The target is a nuclear transport factor 2 family protein from an unclassified Nostoc.

Target sequence: MSTRKVIENYYEYLNNGFAQGDLSKWVGIFAEDFVMDEQLAGRQEGVQPMAILADKMLEGYTKWIMHLRKVLVEGDQAFVLWEVEATTSNGVDINTKGANYYRVKNDKVVYLSNYHDSVPFNTDVAFTSMRT

Starting minibinder sequence: SSDDDSPADNAKKEPIIKKAVEILLGYLKEGEPEKIEAGAEYLLDVAKKYGLSRKQLKRVIRRAYARSKNSEAVKEFQNLVLSQ

Predicted structure:
Amino acid sequence: MSTRKVIENYYEYLNNGFAQGDLSKWVGIFAEDFVMDEQLAGRQEGVQPMAILADKMLEGYTKWIMHLRKVLVEGDQAFVLWEVEATTSNGVDINTKGANYYRVKNDKVVYLSNYHDSVPFNTDVAFTSMRT
Amino acid sequence: SSDDDSPADNAKKEPIIKKAVEILLGYLKEGEPEKIEAGAEYLLDVAKKYGLSRKQLKRVIRRAYARSKNSEAVKEFQNLVLSQ
């Protein structure tokens, strides 16, 4: 499976899983030794934090739709420009954009980091509660 | 109670949730406040009759967002349903 296809699946599984209330397919895209440097959640290691984050997203949000604007691929790396349309369970709209860096290995995401304006997420409790 | 969202309970409720989403898309289509309120009353009655949990109500709302072209109507609807 190409790096581009893994990244396309990442966003497809996130969007479809969130809409159905079951993010297990999205969680399954992460390698066992996965690491992320997520701007709101901080550094997280392993797949288990992603299962926890999935549950927190389903609790904290009623809308989460990612739009994949651009994918640039070099070998096992990708850089993605995205937009998000989100609404919290308390009715706060979050409509903003950002970028993700990815590394892919053996058809799994092994690393991600992201970059976005944090101010639109000032009412977020899902990602921010991942920090210990 | 229906607060426990087991896989078996979710599977039992799935036909009810699918039907509710189809009906709600009709209520929410044009964004008219009276229809949004009627849609919320409809969903709350379905939830009472079939024992839908808060997580299952959110599942209906998420599917409405994914399928509706009128996100503002869905948000108004969500606020009515989840304030209960």
């Amino acid at each position: 499976m190409s790096t581009r296809k893994v990244i396309e699946n990442y966003y497809e599984y996130l969007n479809n899983g969130f809409a159905q209330g079951d993010l297990s397919k999205w969680v399954g895209i992460f390698a066992e030794d996965f690491v992320m440097d997520e701007q709101l959640a901080g550094r997280q290691e392993g797949v288990q934090p992603m299962a926890i984050l999935a549950d927190k997203m389903l609790e904290g949000y009623t809308k989460w739709i990612m739009h994949l604007r651009k994918v640039l691929v070099e070998g096992d790396q990708a850089f993605v420009l995205w937009e998000v349309e989100a609404t919290t369970s308390n009715g706060v709209d979050i409509n903003t954009k950002g970028a993700n860096y990815y590394r892919v290995k053996n058809d799994k995401v092994v690393y991600l980091s992201n970059y976005h304006d944090s101010v639109p997420f000032n009412t977020d409790v899902a990602f921010t509660s991942m920090r210990t | 109670s229906s607060d426990d969202d087991s896989p078996a309970d979710n599977a039992k409720k799935e036909p009810i949730i699918k039907k509710a989403v189809e009906i709600l898309l009709g209520y929410l289509k044009e964004g008219e406040p009276e229809k949004i309120e009627a849609g919320a009353e409809y969903l709350l009655d379905v939830a009472k009759k079939y024992g839908l949990s808060r997580k299952q109500l959110k599942r209906v709302i998420r599917r409405a967002y994914a399928r509706s072209k009128n996100s503002e109507a869905v948000k108004e609807f969500q606020n009515l349903v989840l304030s209960q």

All structures and effects described here come from computation, and none has been measured in an experiment.

## Mutant 1: Q78→H

Q78→H is predicted to be strongly deleterious. In the starting design, our first baseline, Q78 on the binder's fourth helix rests against target T62 and hydrogen bonds to it and to the backbone of target T88 and S89. With histidine, the complex can no longer be modelled reliably. A rigid ring probably has trouble matching the reach and bonding geometry of the flexible amide.

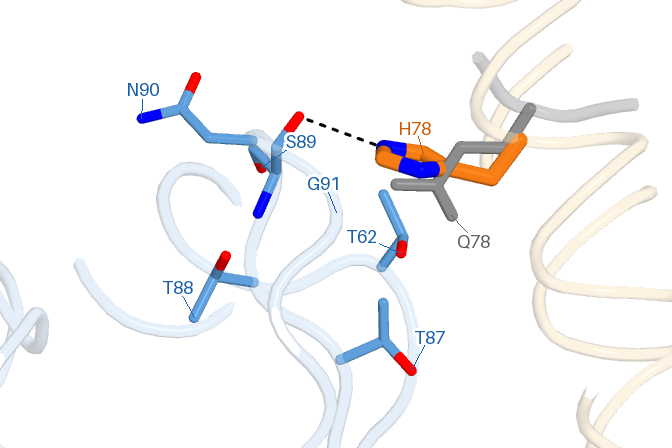
Q78→H near target T62, T88 and S89, with the old side chain in gray, the new one in orange and target residues in blue. Throughout, dashed lines are the polar contacts of just the one model drawn; the text follows the consensus of the predictions, so the two can differ.

## Mutant 2: I61→K

The substitution I61→K is computed to be highly unfavorable. Binder I61, on the third helix, makes a nonpolar contact with target T62, whereas the lysine mutant has no dependable docked position. A likely cost is putting a charge where a compact hydrocarbon meets the threonine.

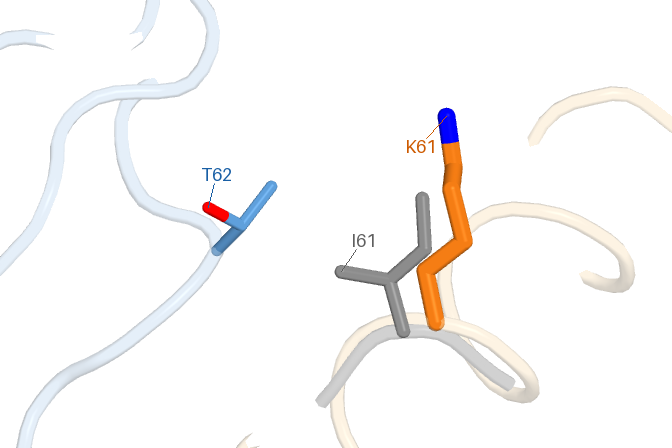
I61→K beside target T62, overlaid on the baseline pose.

## Mutant 3: I61→Y

I61→Y is also predicted to be very deleterious, again leaving the binding mode uncertain. Tyrosine is uncharged, so charge cannot be the whole story at this position. Taken with the lysine result, this suggests that the space beside target T62 suits isoleucine's size and shape.

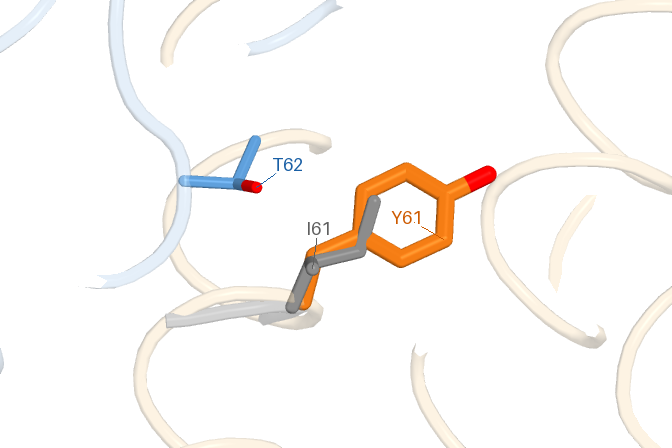
I61→Y next to target T62, placed on the baseline pose.

## Mutant 4: R62→K

For R62→K, the computed effect is strongly unfavorable. Binder R62, on the third helix, lies against target F18, A19, L58 and T62 and hydrogen bonds to the backbone of target L58 and Y61. Lysine keeps the charge but yields no trustworthy complex. The site seems to need arginine's flat guanidinium group, which can both cover surface and donate hydrogen bonds in several directions.

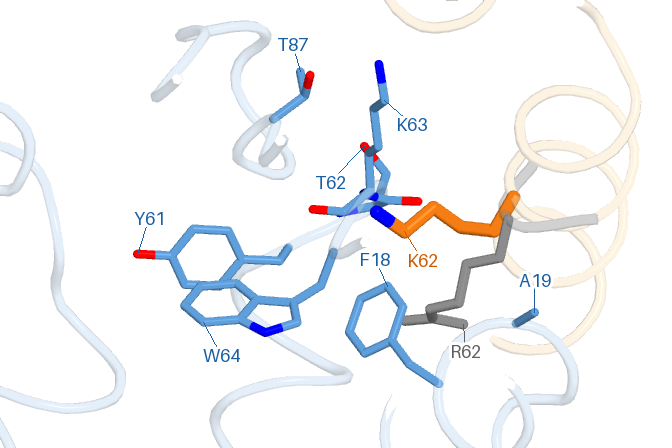
R62→K, superimposed on the baseline pose near target F18, A19, Y61 and T62.

## Mutant 5: Y65→L

Y65→L is predicted to be markedly deleterious. The binder's tyrosine, one helical turn beyond R62, spreads over target strand residues T62, K63 and T87. With leucine, the binder cannot be placed with confidence. A shorter aliphatic side chain presumably cannot cover this patch as a broad ring does.

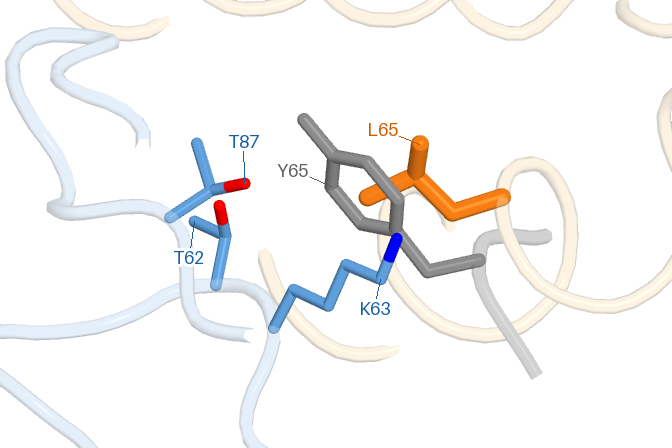
Y65→L with target T62, K63 and T87.

## Mutant 6: R62→V

R62→V is computed to be severely unfavorable, and no reliable binding mode emerges. Valine lacks both the length to reach target F18 and L58 and any side-chain donor for the target backbone. As with lysine, the loss of the guanidinium is a plausible cause.

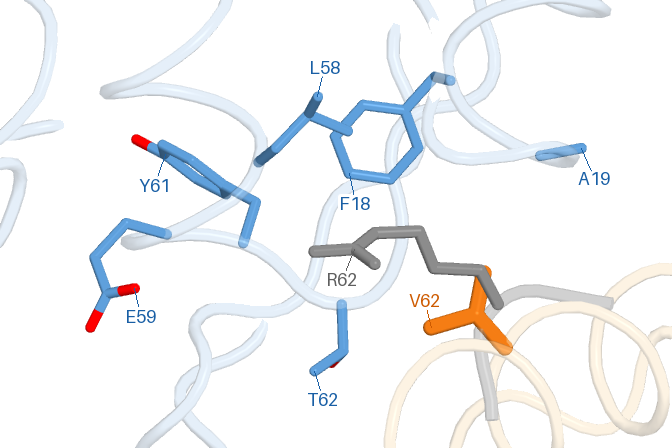
R62→V on the baseline pose, with target F18, A19, L58, Y61 and T62.

## Mutant 7: A66→E

The substitution A66→E is predicted to be strongly deleterious. Binder A66, on the third helix, only grazes target A19, yet glutamate leaves the whole complex in doubt. That faint contact explains little, though there may be no room here for a larger, charged group. The starting design is still the baseline.

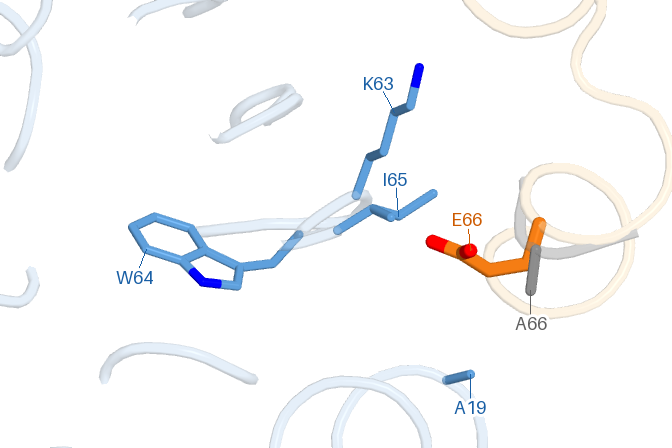
A66→E laid over the baseline pose, near target A19, K63, W64 and I65.

## Mutant 8: R59→Q/A64→L/Q78→H

Together, R59→Q/A64→L/Q78→H are predicted to be beneficial, and this mutant becomes the baseline. On the binder's third helix, R59 hydrogen bonds to the backbone of target Q20, while its replacement Q59 bonds to the backbone along A19, Q20 and G21. Neither alanine nor leucine at binder position 64 consistently meets the target. H78 touches target T62 and S89 and keeps the S89 backbone bond, but lacks glutamine's bonds to T62 and T88.

Elsewhere, binder K75 gains a hydrogen bond to the backbone of target G91, and binder E72 is no longer close to the like charge of target D93. Binder R62 loses its contact with target A19, and binder R63 its bond to target Q20. Since Q78→H is harmful alone, the gain probably comes from the other substitutions. Q59 has the more visible role, but its effect is not separated from that of L64.

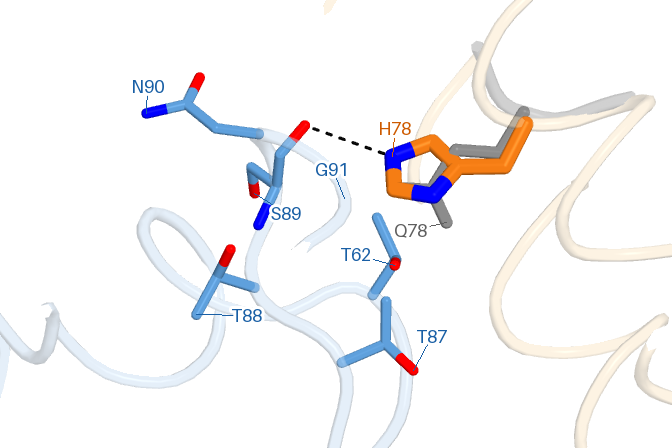
The Q78→H substitution of this mutant, with target T62, T88, S89 and G91.

## Mutant 9: K55→R

K55→R is predicted to be neutral, so the baseline stays. Binder K55, on the third helix, has no persistent partner on the target, while arginine forms a salt bridge with target E59. Exposed charge pairs compete with water, which may be why the added contact brings no clear gain.

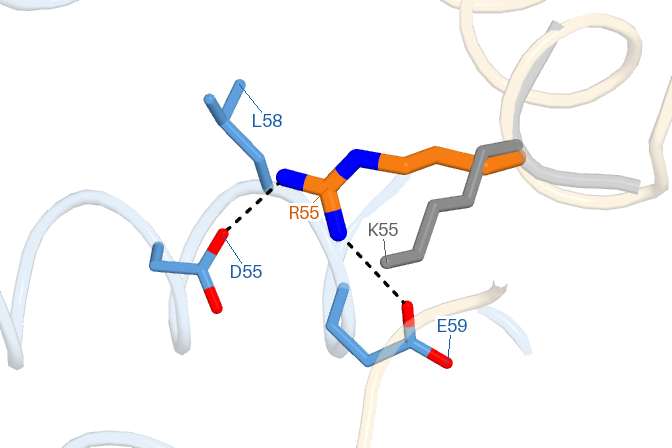
K55→R near target D55, L58 and E59.

## Mutant 10: R62→F/R63→L/Y65→N

The combination R62→F/R63→L/Y65→N is computed to be highly unfavorable, with no credible docked arrangement. Phenylalanine cannot supply binder R62's hydrogen bonds to the target backbone, and asparagine is much smaller than the tyrosine covering target T62 and K63. Binder R63 only brushes target A19 and Q20 in this baseline. Positions 62 and 65 are the natural suspects, though the damage cannot be apportioned.

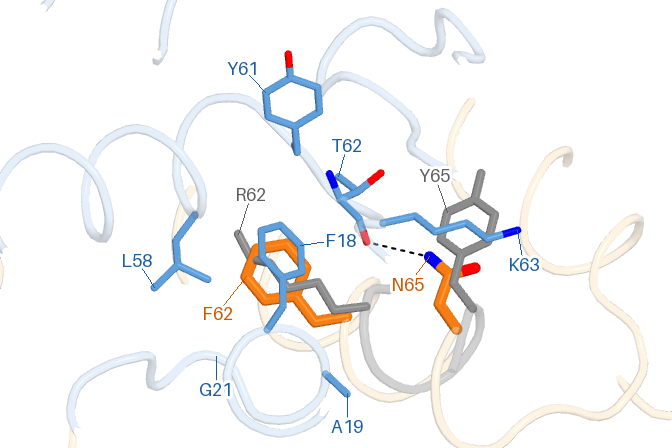
R62→F and Y65→N, with target F18, L58, Y61, T62 and K63.

## Mutant 11: R63→F/Y65→F/L82→A

R63→F/Y65→F/L82→A is predicted to be deleterious. Binder F63 settles against target Q20, and F65 keeps the contacts with target T62 and K63 while also reaching T87. On the fourth helix, L82 skims target T62 and S89, and alanine skims only S89.

Meanwhile, binder Q59 loses its bond to the backbone of target Q20, and binder K75 its bond to that of G91. Those losses may outweigh the added nonpolar contact, but no single substitution can be blamed.

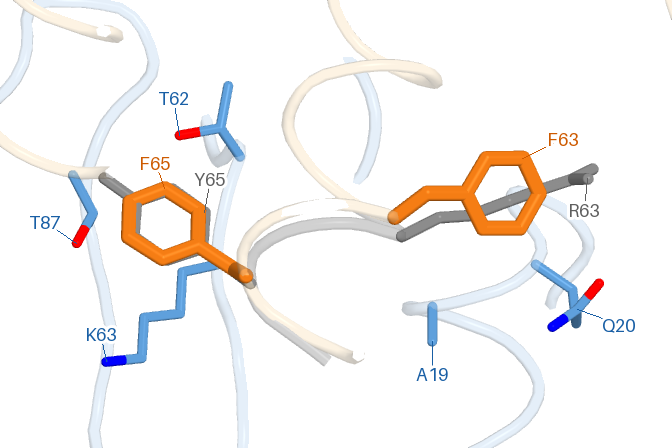
Y65→F and R63→F among target A19, Q20, T62, K63 and T87.

## Mutant 12: H78→Q

The reversion H78→Q is computed to be favorable and is carried forward, giving a baseline with R59→Q/A64→L. Glutamine gives up histidine's close fit against target S89, but keeps the S89 backbone bond and restores hydrogen bonds to target T62 and the T88 backbone.

The improvement comes even though binder K75 loses its bond to target G91 and binder E72 again sits near target D93. Glutamine is now preferred over histidine in two backgrounds, plausibly because its amide both donates and accepts hydrogen bonds at the right reach.

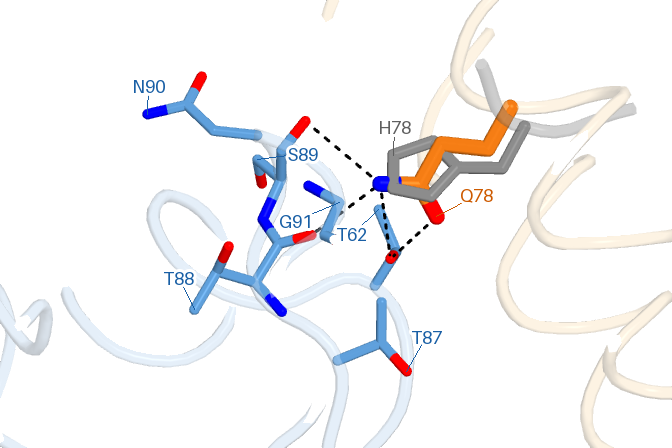
H78→Q with target T62, T88, S89 and G91.

## Mutant 13: L57→K/E76→R/Q78→H

A strongly deleterious effect is predicted for L57→K/E76→R/Q78→H. Binder positions 57 and 76 make no lasting target contact before or after. H78 bonds to target T62 and the S89 backbone and lies against both residues, but misses the T88 backbone. Binder K58 gains a hydrogen bond to target S89, and the like-charge pairing of binder E72 with target D93 disappears.

These modest shifts do not explain so large a drop. Histidine may contribute, and L57→K could disturb the binder's own core, but neither is isolated here.

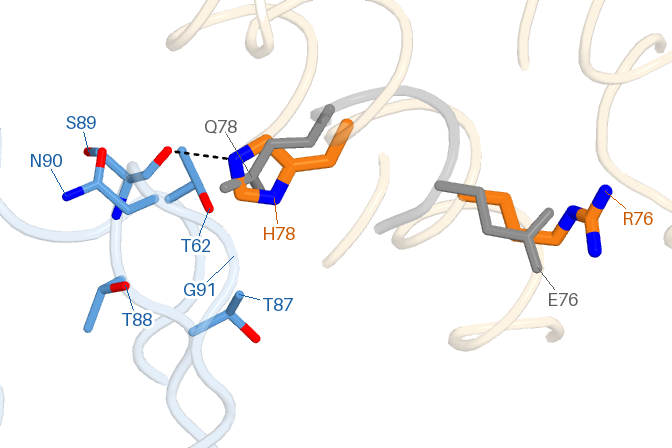
Q78→H and E76→R, with target T62, T87, T88 and S89.

## Mutant 14: R62→K/Y65→R/A66→Q

R62→K/Y65→R/A66→Q is computed to be very unfavorable, and its placement on the target is unresolved. It removes the binder's guanidinium beside target F18 and L58, swaps the ring next to target K63 for a like charge, and enlarges the alanine near target A19. R62→K is highly damaging alone in the starting design, so this result says little about the other two.

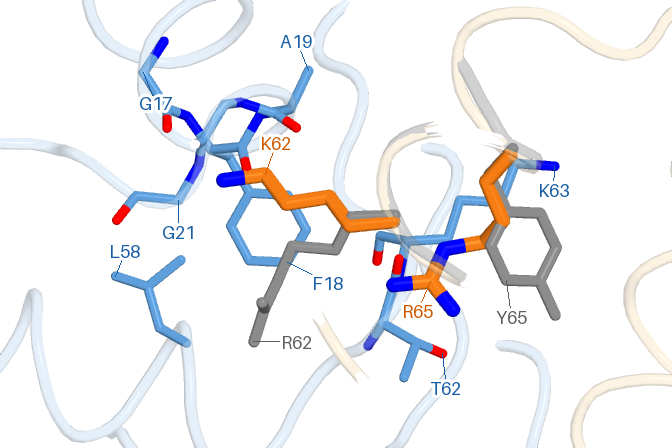
R62→K and Y65→R, mapped onto the baseline pose with target F18, L58, T62 and K63.

## Mutant 15: K55→R

On the present baseline, K55→R is again predicted to be neutral and is not kept. Arginine once more pairs with target E59, where lysine has no regular contact. Binder K58 already forms a salt bridge with that glutamate, so another cation may have little to add.

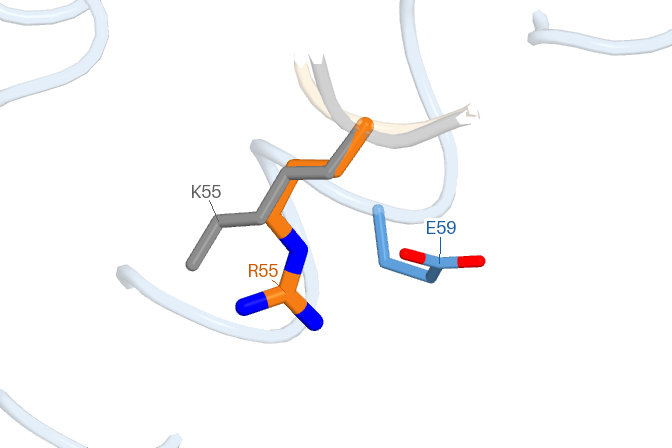
K55→R beside target E59.

## Mutant 16: Q59→V

Q59→V is predicted to be strongly deleterious. Binder Q59 lies against target Q20 and hydrogen bonds to the backbone of A19, Q20 and G21, all of which valine only just reaches. Binder K58 also loses contact with target T62, and Q78 its bond to target S89, while K75 gains contact with target G91.

Arginine and glutamine both bond to this stretch of backbone, so the position appears to need a long side chain with a polar tip.

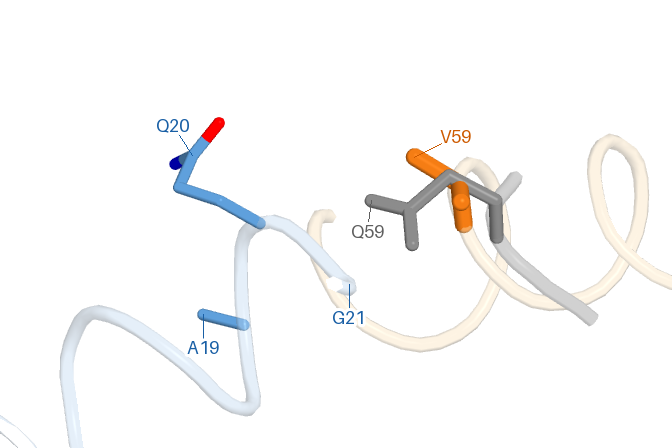
Q59→V facing target A19, Q20 and G21.

## Mutant 17: K58→H

K58→H is computed to be unfavorable. The binder's lysine forms a salt bridge with target E59, hydrogen bonds to its backbone and touches target T62. Histidine, shorter and mostly uncharged, merely leans on E59. New contacts from binder R62 to the target F18 backbone and from binder K75 to target G91 apparently do not compensate. Unlike position 55, this position seems to matter for engaging E59.

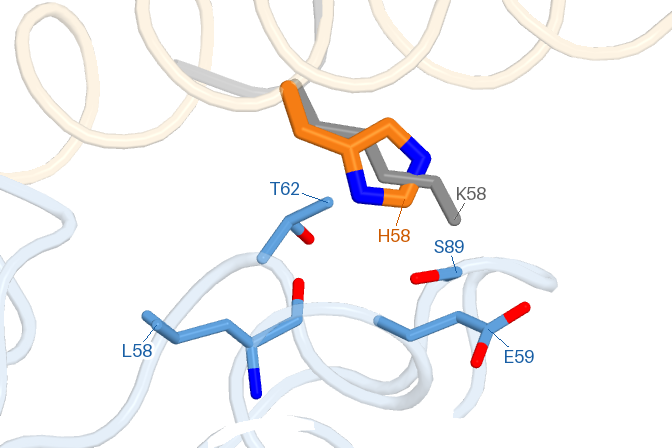
K58→H with target L58, E59, T62 and S89.

## Mutant 18: E76→R

On its own, E76→R is predicted to be neutral and is not adopted. Neither side chain at this spot on the binder's fourth helix engages the target consistently, which fits its tolerance of a charge reversal. The drop in mutant 13 therefore more likely comes from L57→K, Q78→H or the combination.

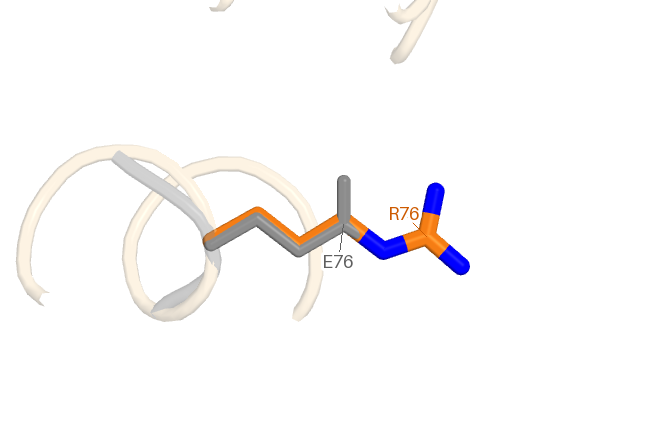
E76→R, with no target residue near enough to be shown.

## Mutant 19: I61→L/R62→K/S71→K

I61→L/R62→K/S71→K is computed to be severely unfavorable, with no well-defined complex. Leucine changes the shape of the binder's contact with target T62, and lysine again displaces R62. At position 71, a serine that hydrogen bonds to target K63 becomes a lysine that could repel it. R62→K may account for the result alone, leaving the other substitutions unjudged.

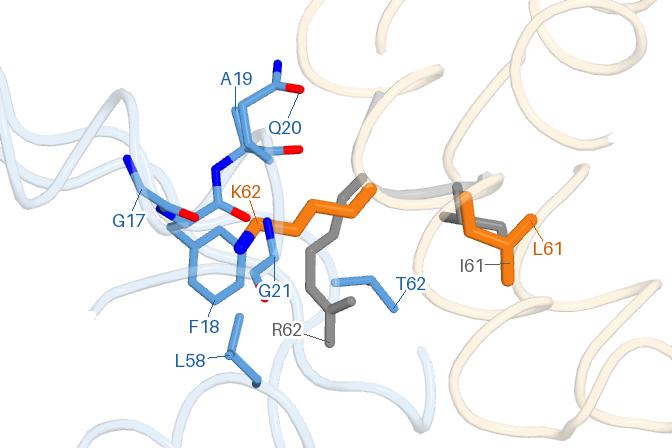
R62→K and I61→L, set onto the baseline pose near target F18, A19, L58 and T62.

## The resulting design

The best design is mutant 12, the starting sequence with R59→Q/A64→L. It is predicted to be far better than the start, and its interface is modelled with confidence.

Final sequence: SSDDDSPADNAKKEPIIKKAVEILLGYLKEGEPEKIEAGAEYLLDVAKKYGLSRKQLKQVIRRLYARSKNSEAVKEFQNLVLSQ

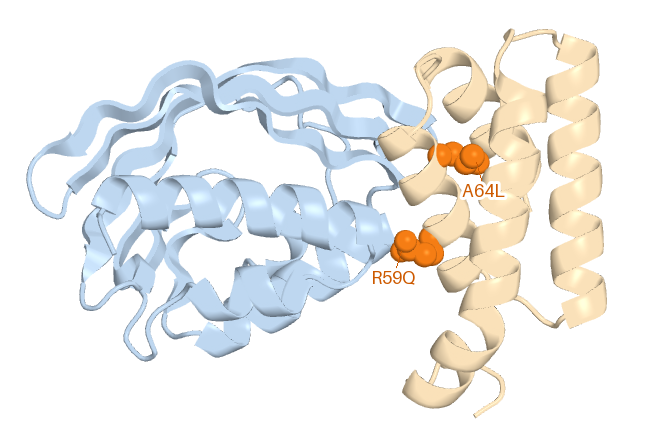
The final complex, with the target in pale blue, the binder in pale orange and the side chains that differ from the start as orange spheres.

## What this target wants

The predictions favor a binder that surrounds target T62 and hydrogen bonds to the exposed backbone nearby. On the binder's third helix, that means a compact hydrophobe, isoleucine, at 61 and a broad ring, tyrosine, at 65 over target T62, K63 and T87. Position 62 calls for arginine, which lies against target F18, L58 and T62 and bonds to the L58 backbone. Glutamine suits both position 59, facing the target backbone from A19 to G21, and position 78, facing target T62, T88 and S89.

Lysine is favored at binder position 58 to pair with target E59. Binder S71 and K75 complete the modelled interface at target K63 and D93, though neither is tested alone. L64 comes with the improvement, but its own contribution is unknown.

The predictions argue against replacing binder R62, even with lysine, and against lysine or tyrosine at 61, leucine at 65, glutamate at 66, valine at 59, and histidine at 58 or 78. Arginine at 55 or 76 makes little predicted difference. Overall, well-fitted side chains and hydrogen bonds to the target backbone appear to count for more than extra charge around the edge.